# Minibinder substitutions against VirB1

The target is the type IV secretion system protein VirB1 from Pseudomonadota.

Target sequence: MDFIALAHECAPSVAHETIVAIVKHESRLNPFAVGINGGTRISRQPNNQEEAIAIAEKLIAMGISIDMGLAQINSNNLKKLGLSVAEVFEPCNNLRAAEKVLHWCYDPAAKKHGSGQVALQAALSCYNTGNYSRGLSNGYVVSIYQIAAQ

Starting minibinder, 93 residues: DRRDRRDDDDEEDFEEFIEAIQVLLRLGLSSRDFRKLLYRVLRRMRRRHGGSNEPLFERLFRIIERMEKNGMSNEELVREFQRVFERYRRRRR

Folding the sequences together gives this model.
Amino acid sequence: MDFIALAHECAPSVAHETIVAIVKHESRLNPFAVGINGGTRISRQPNNQEEAIAIAEKLIAMGISIDMGLAQINSNNLKKLGLSVAEVFEPCNNLRAAEKVLHWCYDPAAKKHGSGQVALQAALSCYNTGNYSRGLSNGYVVSIYQIAAQ
Amino acid sequence: DRRDRRDDDDEEDFEEFIEAIQVLLRLGLSSRDFRKLLYRVLRRMRRRHGGSNEPLFERLFRIIERMEKNGMSNEELVREFQRVFERYRRRRR
Repeated sequence: MDFIALAHECAPSVAHETIVAIVKHESRLNPFAVGINGGTRISRQPNNQEEAIAIAEKLIAMGISIDMGLAQINSNNLKKLGLSVAEVFEPCNNLRAAEKVLHWCYDPAAKKHGSGQVALQAALSCYNTGNYSRGLSNGYVVSIYQIAAQ
Repeated sequence: DRRDRRDDDDEEDFEEFIEAIQVLLRLGLSSRDFRKLLYRVLRRMRRRHGGSNEPLFERLFRIIERMEKNGMSNEELVREFQRVFERYRRRRR
């Protein structure tokens, strides 16, 4: 899968270095990745899209908040994004969703700090934690910048 | 005893819970993570029952507590849960 091409097609308003860095950090480029929120580690990740969808649907039905696919889109965002579980696991839809979530974070940050790197750092923190500062202190933002510089 | 619609909903809820913990079992969770997640799911289920089936929930929580103390595997805990639910179902027939 050509992630630079995918980023250009599906998340064109975000620099492809940023989107690709998020995907590398969040899922290690795994389109079937499922993450359980709250620090739970899954050692037997889904092996295909059908399995990923089935597992994600069961976890959501149990009331478990999860992250899904390449950019680790949170299950609580599906309604606002207008996406089903099956749709969010499609790579292009996943990156489109990531672009939207990043904009939801960036726009308030840019209003407060002005457009630029400070706003982007706050937006990345918000993407990671829902909080404009915790992603700075937990190392997430540094990691994204390091990956993006490679 | 004659069942109402709530009793049928309860039984379906328990069936879905068993299916769900089988999914959790396949994810390769640590004993600690499995217990934590199971506790959260069970608490949510208990709230949906609005105070009914309290002896059943007390027993299920006690099994989780024993898992922590005795080193019970995730597979053993699921088998204990299934045994408890089978007994519960037979008592209601």

Every structure and outcome described here was predicted by computation, and none was measured in an experiment.

## 1. R26Y

R26Y, in the binder's first helix, was predicted to be beneficial. The original arginine had only grazed target Arg44, whereas the tyrosine packed against target Arg44, Glu51 and Ile55 and hydrogen-bonded to Glu51. A broad ring probably suited this mixed surface, where it could cover both an isoleucine and the aliphatic stems of charged side chains. The Tyr26 design became the baseline.

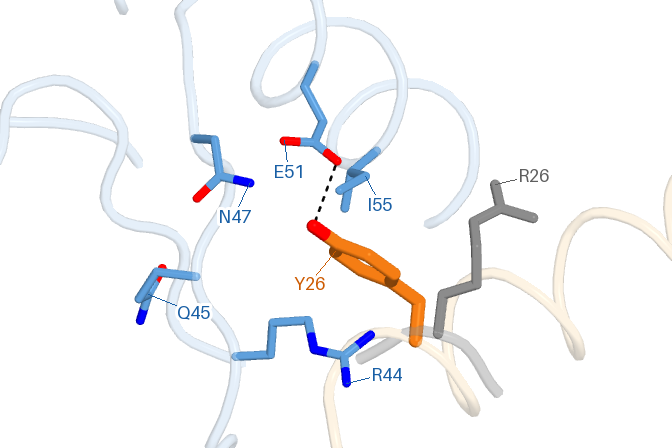
R26Y, with the old side chain in gray, the new one in orange, and target Arg44, Gln45, Asn47, Glu51 and Ile55 in blue. Each close-up shows one of several predicted models, with close polar atoms joined by dashes; some don't hold up in repeat predictions, and the text doesn't count them.

## 2. L77A

L77A, in the fourth helix, brought a predicted gain. Neither leucine nor alanine made a stable contact with the target, but other binder residues picked up interactions: Tyr26 hydrogen-bonded to target Asn47, Gly28 formed a backbone-to-backbone hydrogen bond with target Ser43, and Leu29 packed against target Thr40. The smaller side chain may have let the helices settle differently, although the contacts did not reveal how. The baseline now carried R26Y/L77A.

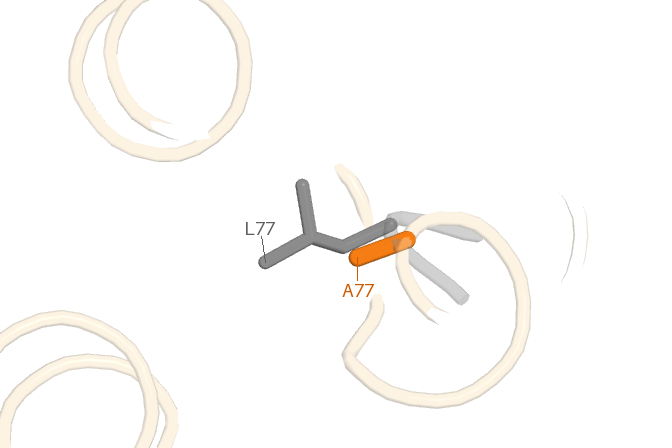
L77A, with no target residue near enough to be drawn.

## 3. M45Y

M45Y, in the second helix, was predicted to be deleterious and was dropped. Neither side chain engaged the target consistently. Elsewhere, binder Leu24 traded target Leu59 and Ile64 for Met62, and Tyr26 lost its bond to target Asn47. Binder Glu19 gained a salt bridge to target Lys58, and Leu27 reached target Leu59. The bulky ring may have disturbed the neighbouring helix, but these mixed changes gave no clear cause.

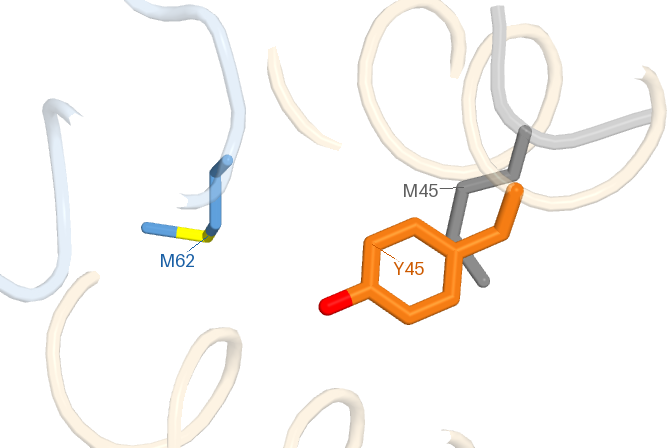
M45Y beside target Met62.

## 4. R40K

R40K was predicted to be neutral, leaving the baseline unchanged. The substitution preserved a positive charge at a second-helix position that had no lasting target contact before or after. The hydrogen bond from binder Tyr26 to target Asn47 disappeared without evident cost, suggesting that it contributed little.

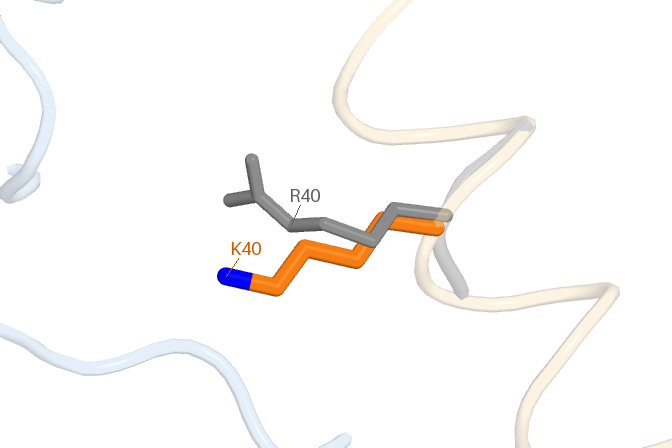
R40K, with no target residue within drawing range.

## 5. R5N

R5N produced neither a predicted gain nor a predicted loss and was not kept. Position 5 lay in the binder's highly charged N-terminal loop, where neither arginine nor asparagine held on to the target. Removing the charge left the interface contacts as they had been.

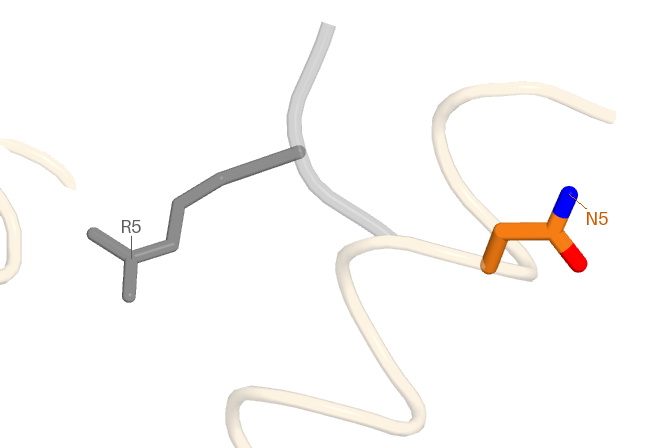
R5N, with the old binder overlaid on the new pose and no target residue close enough to show.

## 6. D33E

The predicted effect of D33E, in the second helix, was neutral. Aspartate and glutamate both rested against target Thr40, so this contact apparently tolerated an extra methylene group. Binder Leu29 added a contact with target Ile36, while Tyr26 released target Asn47. The baseline retained Asp33.

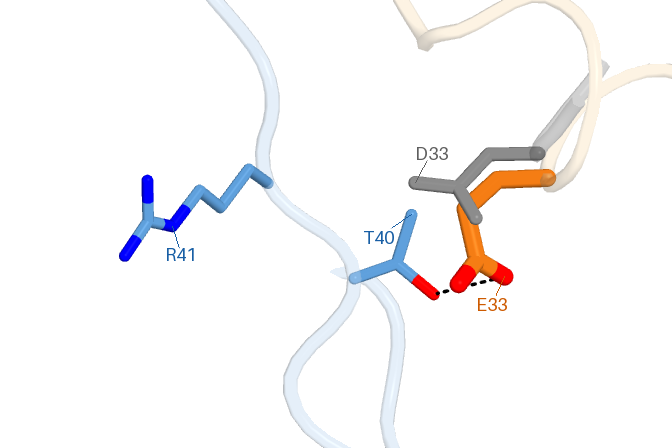
D33E next to target Thr40 and Arg41.

## 7. E19Y

E19Y resulted in a predicted loss and was discarded. In the baseline, this first-helix glutamate only brushed target Lys58. Tyrosine packed against that lysine, as did binder Ala20, while Glu16 formed a salt bridge to it and Leu27 reached target Leu59. However, binder Leu24 left target Ile64, Tyr26 lost target Asn47, and the bond between the backbones of binder Gly28 and target Ser43 broke. Replacing an acid with a ring may have weakened the charge match with Lys58 or shifted the helix.

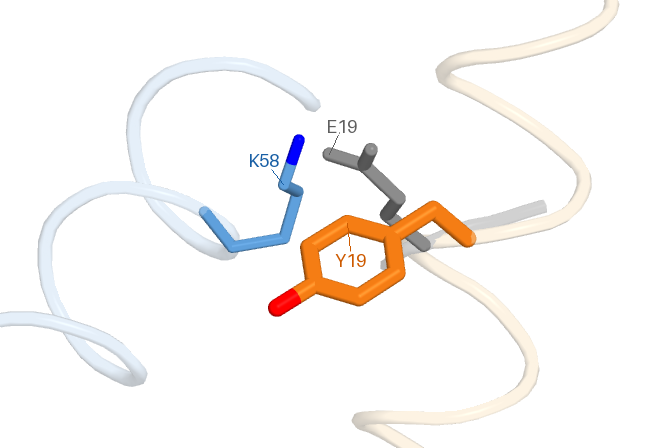
E19Y alongside target Lys58.

## 8. Y26K

Y26K was predicted to be strongly deleterious, so Tyr26 stayed. Tyrosine had packed against target Glu51 and Ile55 and hydrogen-bonded to Asn47 and Glu51, but lysine made only glancing contact with target Arg44. Binder Val23 and Leu24 also lost packing on target Leu59 and Ile64, respectively, and Gly28 lost its bond to the target Ser43 backbone. New polar contacts from binder Glu19 and Asp33 did not compensate. Like the original arginine, lysine seemed poorly suited to covering Ile55, despite the nearby acid.

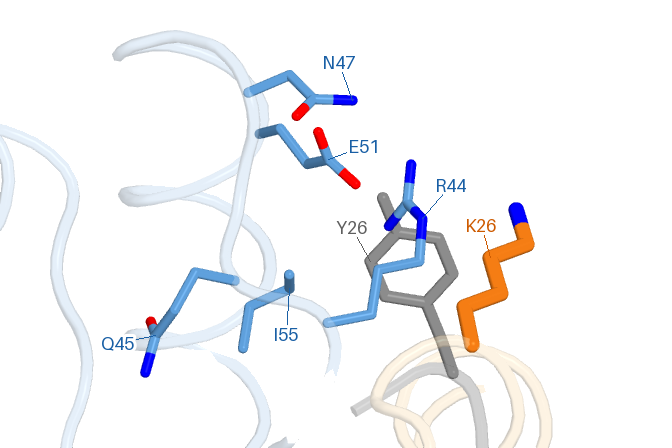
Y26K among target Arg44, Gln45, Asn47, Glu51 and Ile55.

## 9. E19F

E19F was predicted to be deleterious and was not adopted. Phenylalanine packed against target Lys58, which glutamate had scarcely reached. As with tyrosine, binder Glu16 paired with that lysine and Leu27 gained target Leu59, while the Tyr26 bond to target Asn47 and the Gly28 bond to the target Ser43 backbone were lost. Binder Val23 also left target Leu59. Both aromatics fared worse than glutamate, which pointed to the ring or the missing charge, not the hydroxyl.

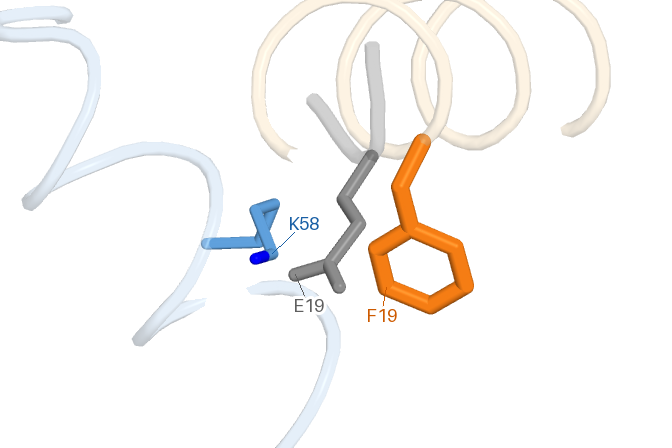
E19F alongside target Lys58.

## 10. E16D

E16D was neutral in the prediction, and the baseline kept Glu16. This first-helix glutamate sat at the edge of the interface, lightly touching target Ala61 and Met62, and the shorter aspartate grazed only Met62. Binder Tyr26 again lost its bond to target Asn47. With the charge preserved and little packing at stake, side-chain length seemed unimportant.

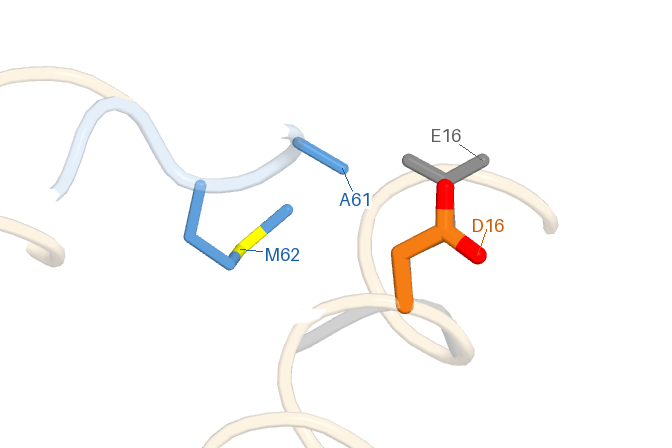
E16D near target Ala61 and Met62.

## 11. K36R

K36R, in the second helix, was predicted to be neutral. Lysine had made no persistent target contact, whereas arginine hydrogen-bonded to target Thr40. Meanwhile, binder Leu37 lost target Ile64 and Tyr26 lost target Asn47. The new bond may have been offset by those changes, or may have added little because it competed with water. The substitution was not carried forward.

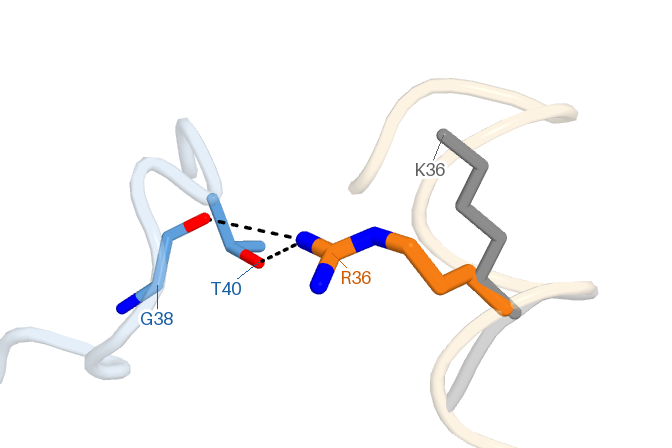
K36R with target Gly38 and Thr40.

## 12. F85I

No predicted gain or loss followed from F85I, and Phe85 remained in the baseline. Neither hydrophobic side chain at this fourth-helix position was in regular contact with the target. The only interface change was a hydrogen bond from binder Asp33 to the backbone of target Arg41, which did not move the outcome.

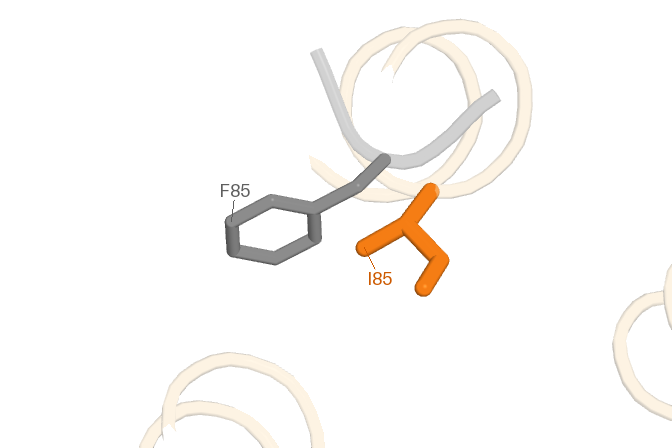
F85I, with no target residue close enough to appear.

## 13. L27M

L27M, at the end of the first helix, was predicted to be neutral and was set aside. Leucine had packed against target Ile42 and Ile55. Methionine kept Ile42 and exchanged Ile55 for target Val34, Ile36 and Leu59, and both residues hydrogen-bonded through their backbone to the backbones of target Ser43 and Arg44. This hydrophobic pocket apparently accepted either shape.

Binder Leu29 gained target Ile36, while Leu24 lost target Ile64, Tyr26 lost target Asn47, and Gly28 lost its bond to the target Ser43 backbone. Those same three losses had accompanied E19Y, so they were unlikely to explain its outcome by themselves.

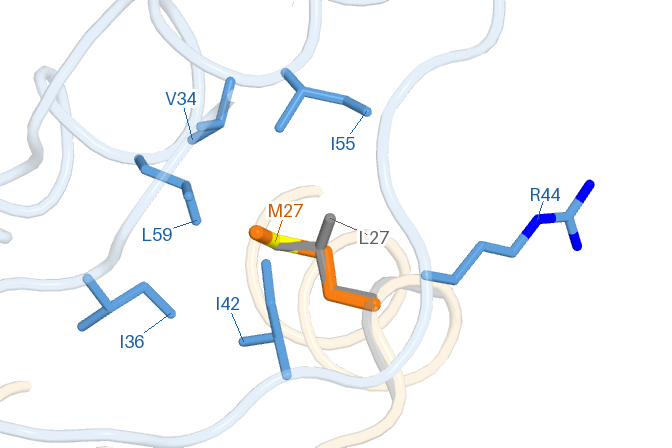
L27M surrounded by target Val34, Ile36, Ile42, Arg44, Ile55 and Leu59.

## 14. Y26F

Y26F was predicted to be neutral, and the baseline kept tyrosine. Without the hydroxyl, the side chain gave up its hydrogen bonds to target Asn47 and Glu51, and its ring packed against target Arg44 and Ile55 instead of Glu51 and Ile55. The two favoured residues at position 26 both covered Ile55, which arginine and lysine did not. Ring packing therefore appeared to matter more than the hydrogen bonds.

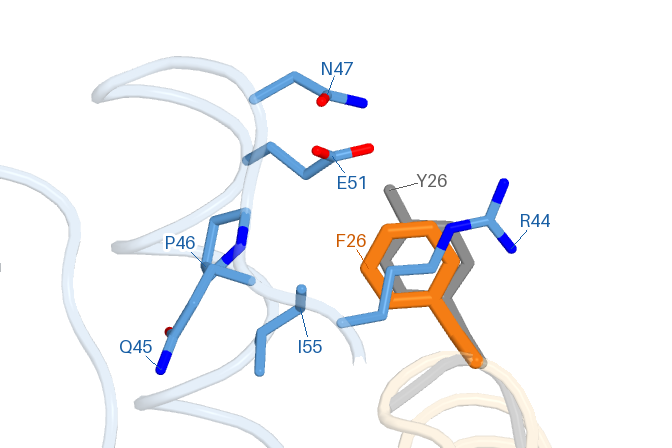
Y26F among target Arg44, Gln45, Pro46, Asn47, Glu51 and Ile55.

## 15. L29N

L29N caused a large predicted loss and was rejected. From the loop between the binder's first two helices, leucine had packed against target Thr40 and Ile42, but asparagine retained only Thr40. Binder Gly28 lost its bond to the target Ser43 backbone and Tyr26 lost target Asn47, although Met45 gained target Met62. A polar amide was probably a poor cover for Ile42, and may also have loosened the adjoining backbone pairing.

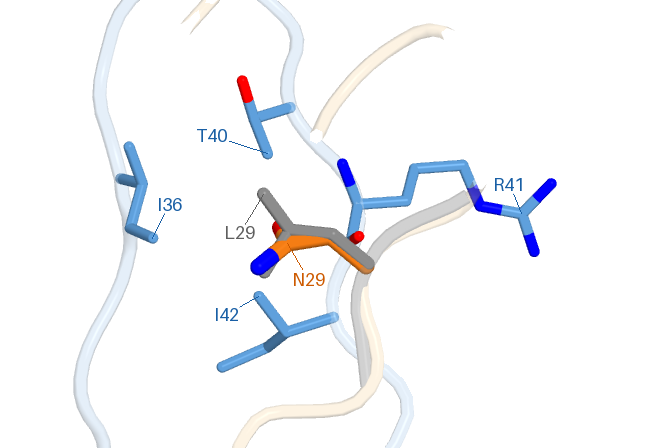
L29N facing target Ile36, Thr40, Arg41 and Ile42.

## 16. R44A

R44A, in the binder's second helix, had a neutral predicted effect and was not retained. The arginine had made only marginal contact with target Met62 and Gly63, and alanine had no stable partner on the target. Binder Leu24 also lost target Ile64. The long, charged side chain appeared dispensable at this edge of the site.

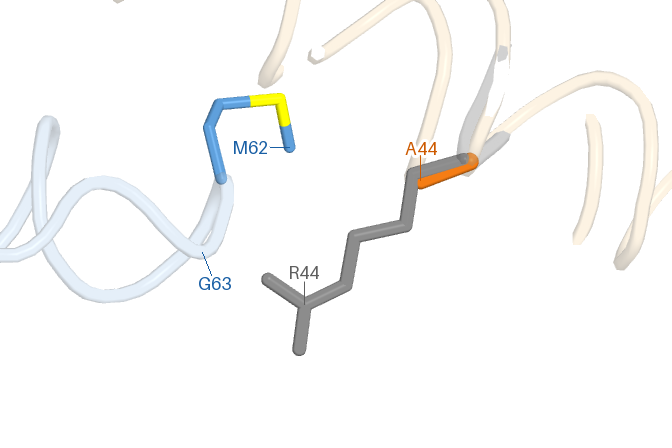
Binder R44A near target Met62 and Gly63.

## 17. G28Y

G28Y was predicted to be severely deleterious, and Gly28 was kept. In the loop just after the first helix, glycine had used its backbone to hydrogen-bond with target Ser43. The tyrosine variant could not be placed reliably on the target, so its contacts could not be interpreted. Glycine can adopt backbone angles that strain other residues, and the ring may have distorted this turn or crowded the target loop.

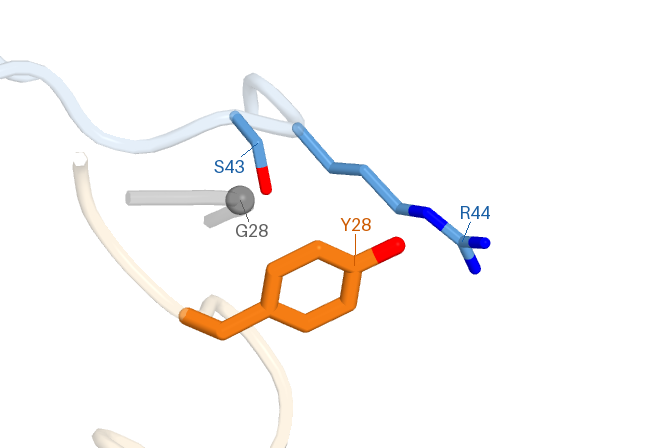
G28Y beside target Ser43 and Arg44.

## 18. A20L

A20L, in the first helix, was predicted to be neutral, and the baseline stood. Alanine had packed against target Met62, while leucine reached both Met62 and Ile64. Binder Glu16 and Glu19 formed salt bridges with target Lys58, and Asp33 bonded to the target Arg41 backbone. However, binder Val23 lost target Leu59, and Leu24 lost both Leu59 and Ile64. The larger residue seemed to redistribute the hydrophobic packing without improving it.

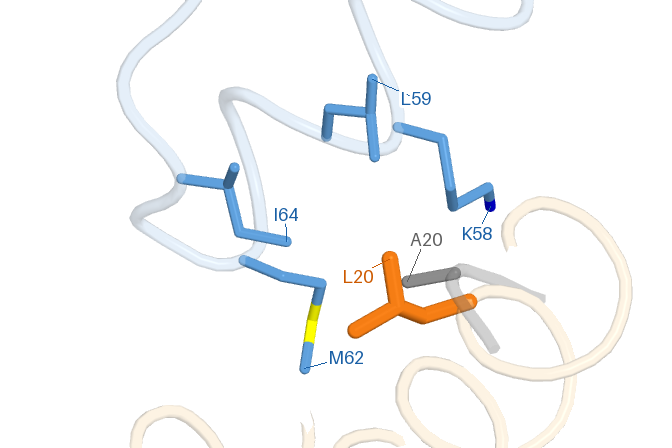
A20L with target Lys58, Leu59, Met62 and Ile64.

## The final design and what the predictions favoured

The best design overall was R26Y/L77A, a predicted gain over the starting minibinder with a confidently modelled interface.

Final sequence: DRRDRRDDDDEEDFEEFIEAIQVLLYLGLSSRDFRKLLYRVLRRMRRRHGGSNEPLFERLFRIIERMEKNGMSNEEAVREFQRVFERYRRRRR

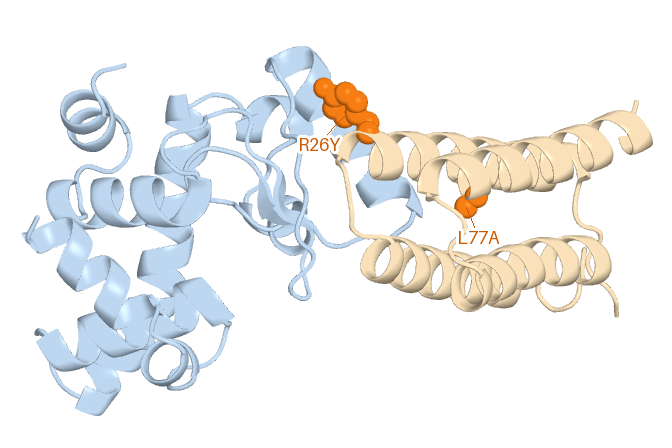
The final complex, with the target in pale blue, the binder in pale orange and the substituted side chains Tyr26 and Ala77 as orange spheres.

The predictions favoured a hydrophobic binder face against a target helix and the loops beside it. Binder Phe17 and Ala20 met target Met62, Val23 covered target Ile55, Lys58 and Leu59, and Leu24 covered Leu59 and Ile64. From the second helix, binder Leu37 packed against target Ile36 and Ile64, and Val41 against Met62 and Ile64. Of these binder positions only 20 was varied, and it accepted leucine as well as alanine.

The clearest preferences lay at binder positions 26 to 29. Position 26 favoured an aromatic ring over target Ile55, with the hydroxyl optional. Position 27 accepted leucine or methionine against target Ile42, its backbone paired with target Ser43 and Arg44. Position 28 favoured glycine and position 29 leucine, although each was compared with only one alternative. Away from the interface, alanine was preferred to leucine at 77, for reasons that remained unclear.

The predictions argued most strongly against lysine at binder position 26, tyrosine at 28 and asparagine at 29, and also against aromatics at 19 and tyrosine at 45. Conservative swaps at the rim brought no predicted gain, even when they added a hydrogen bond. Overall, the predictions favoured covering target Ile42 and Ile55 with nonpolar side chains while preserving the glycine turn beside target Ser43.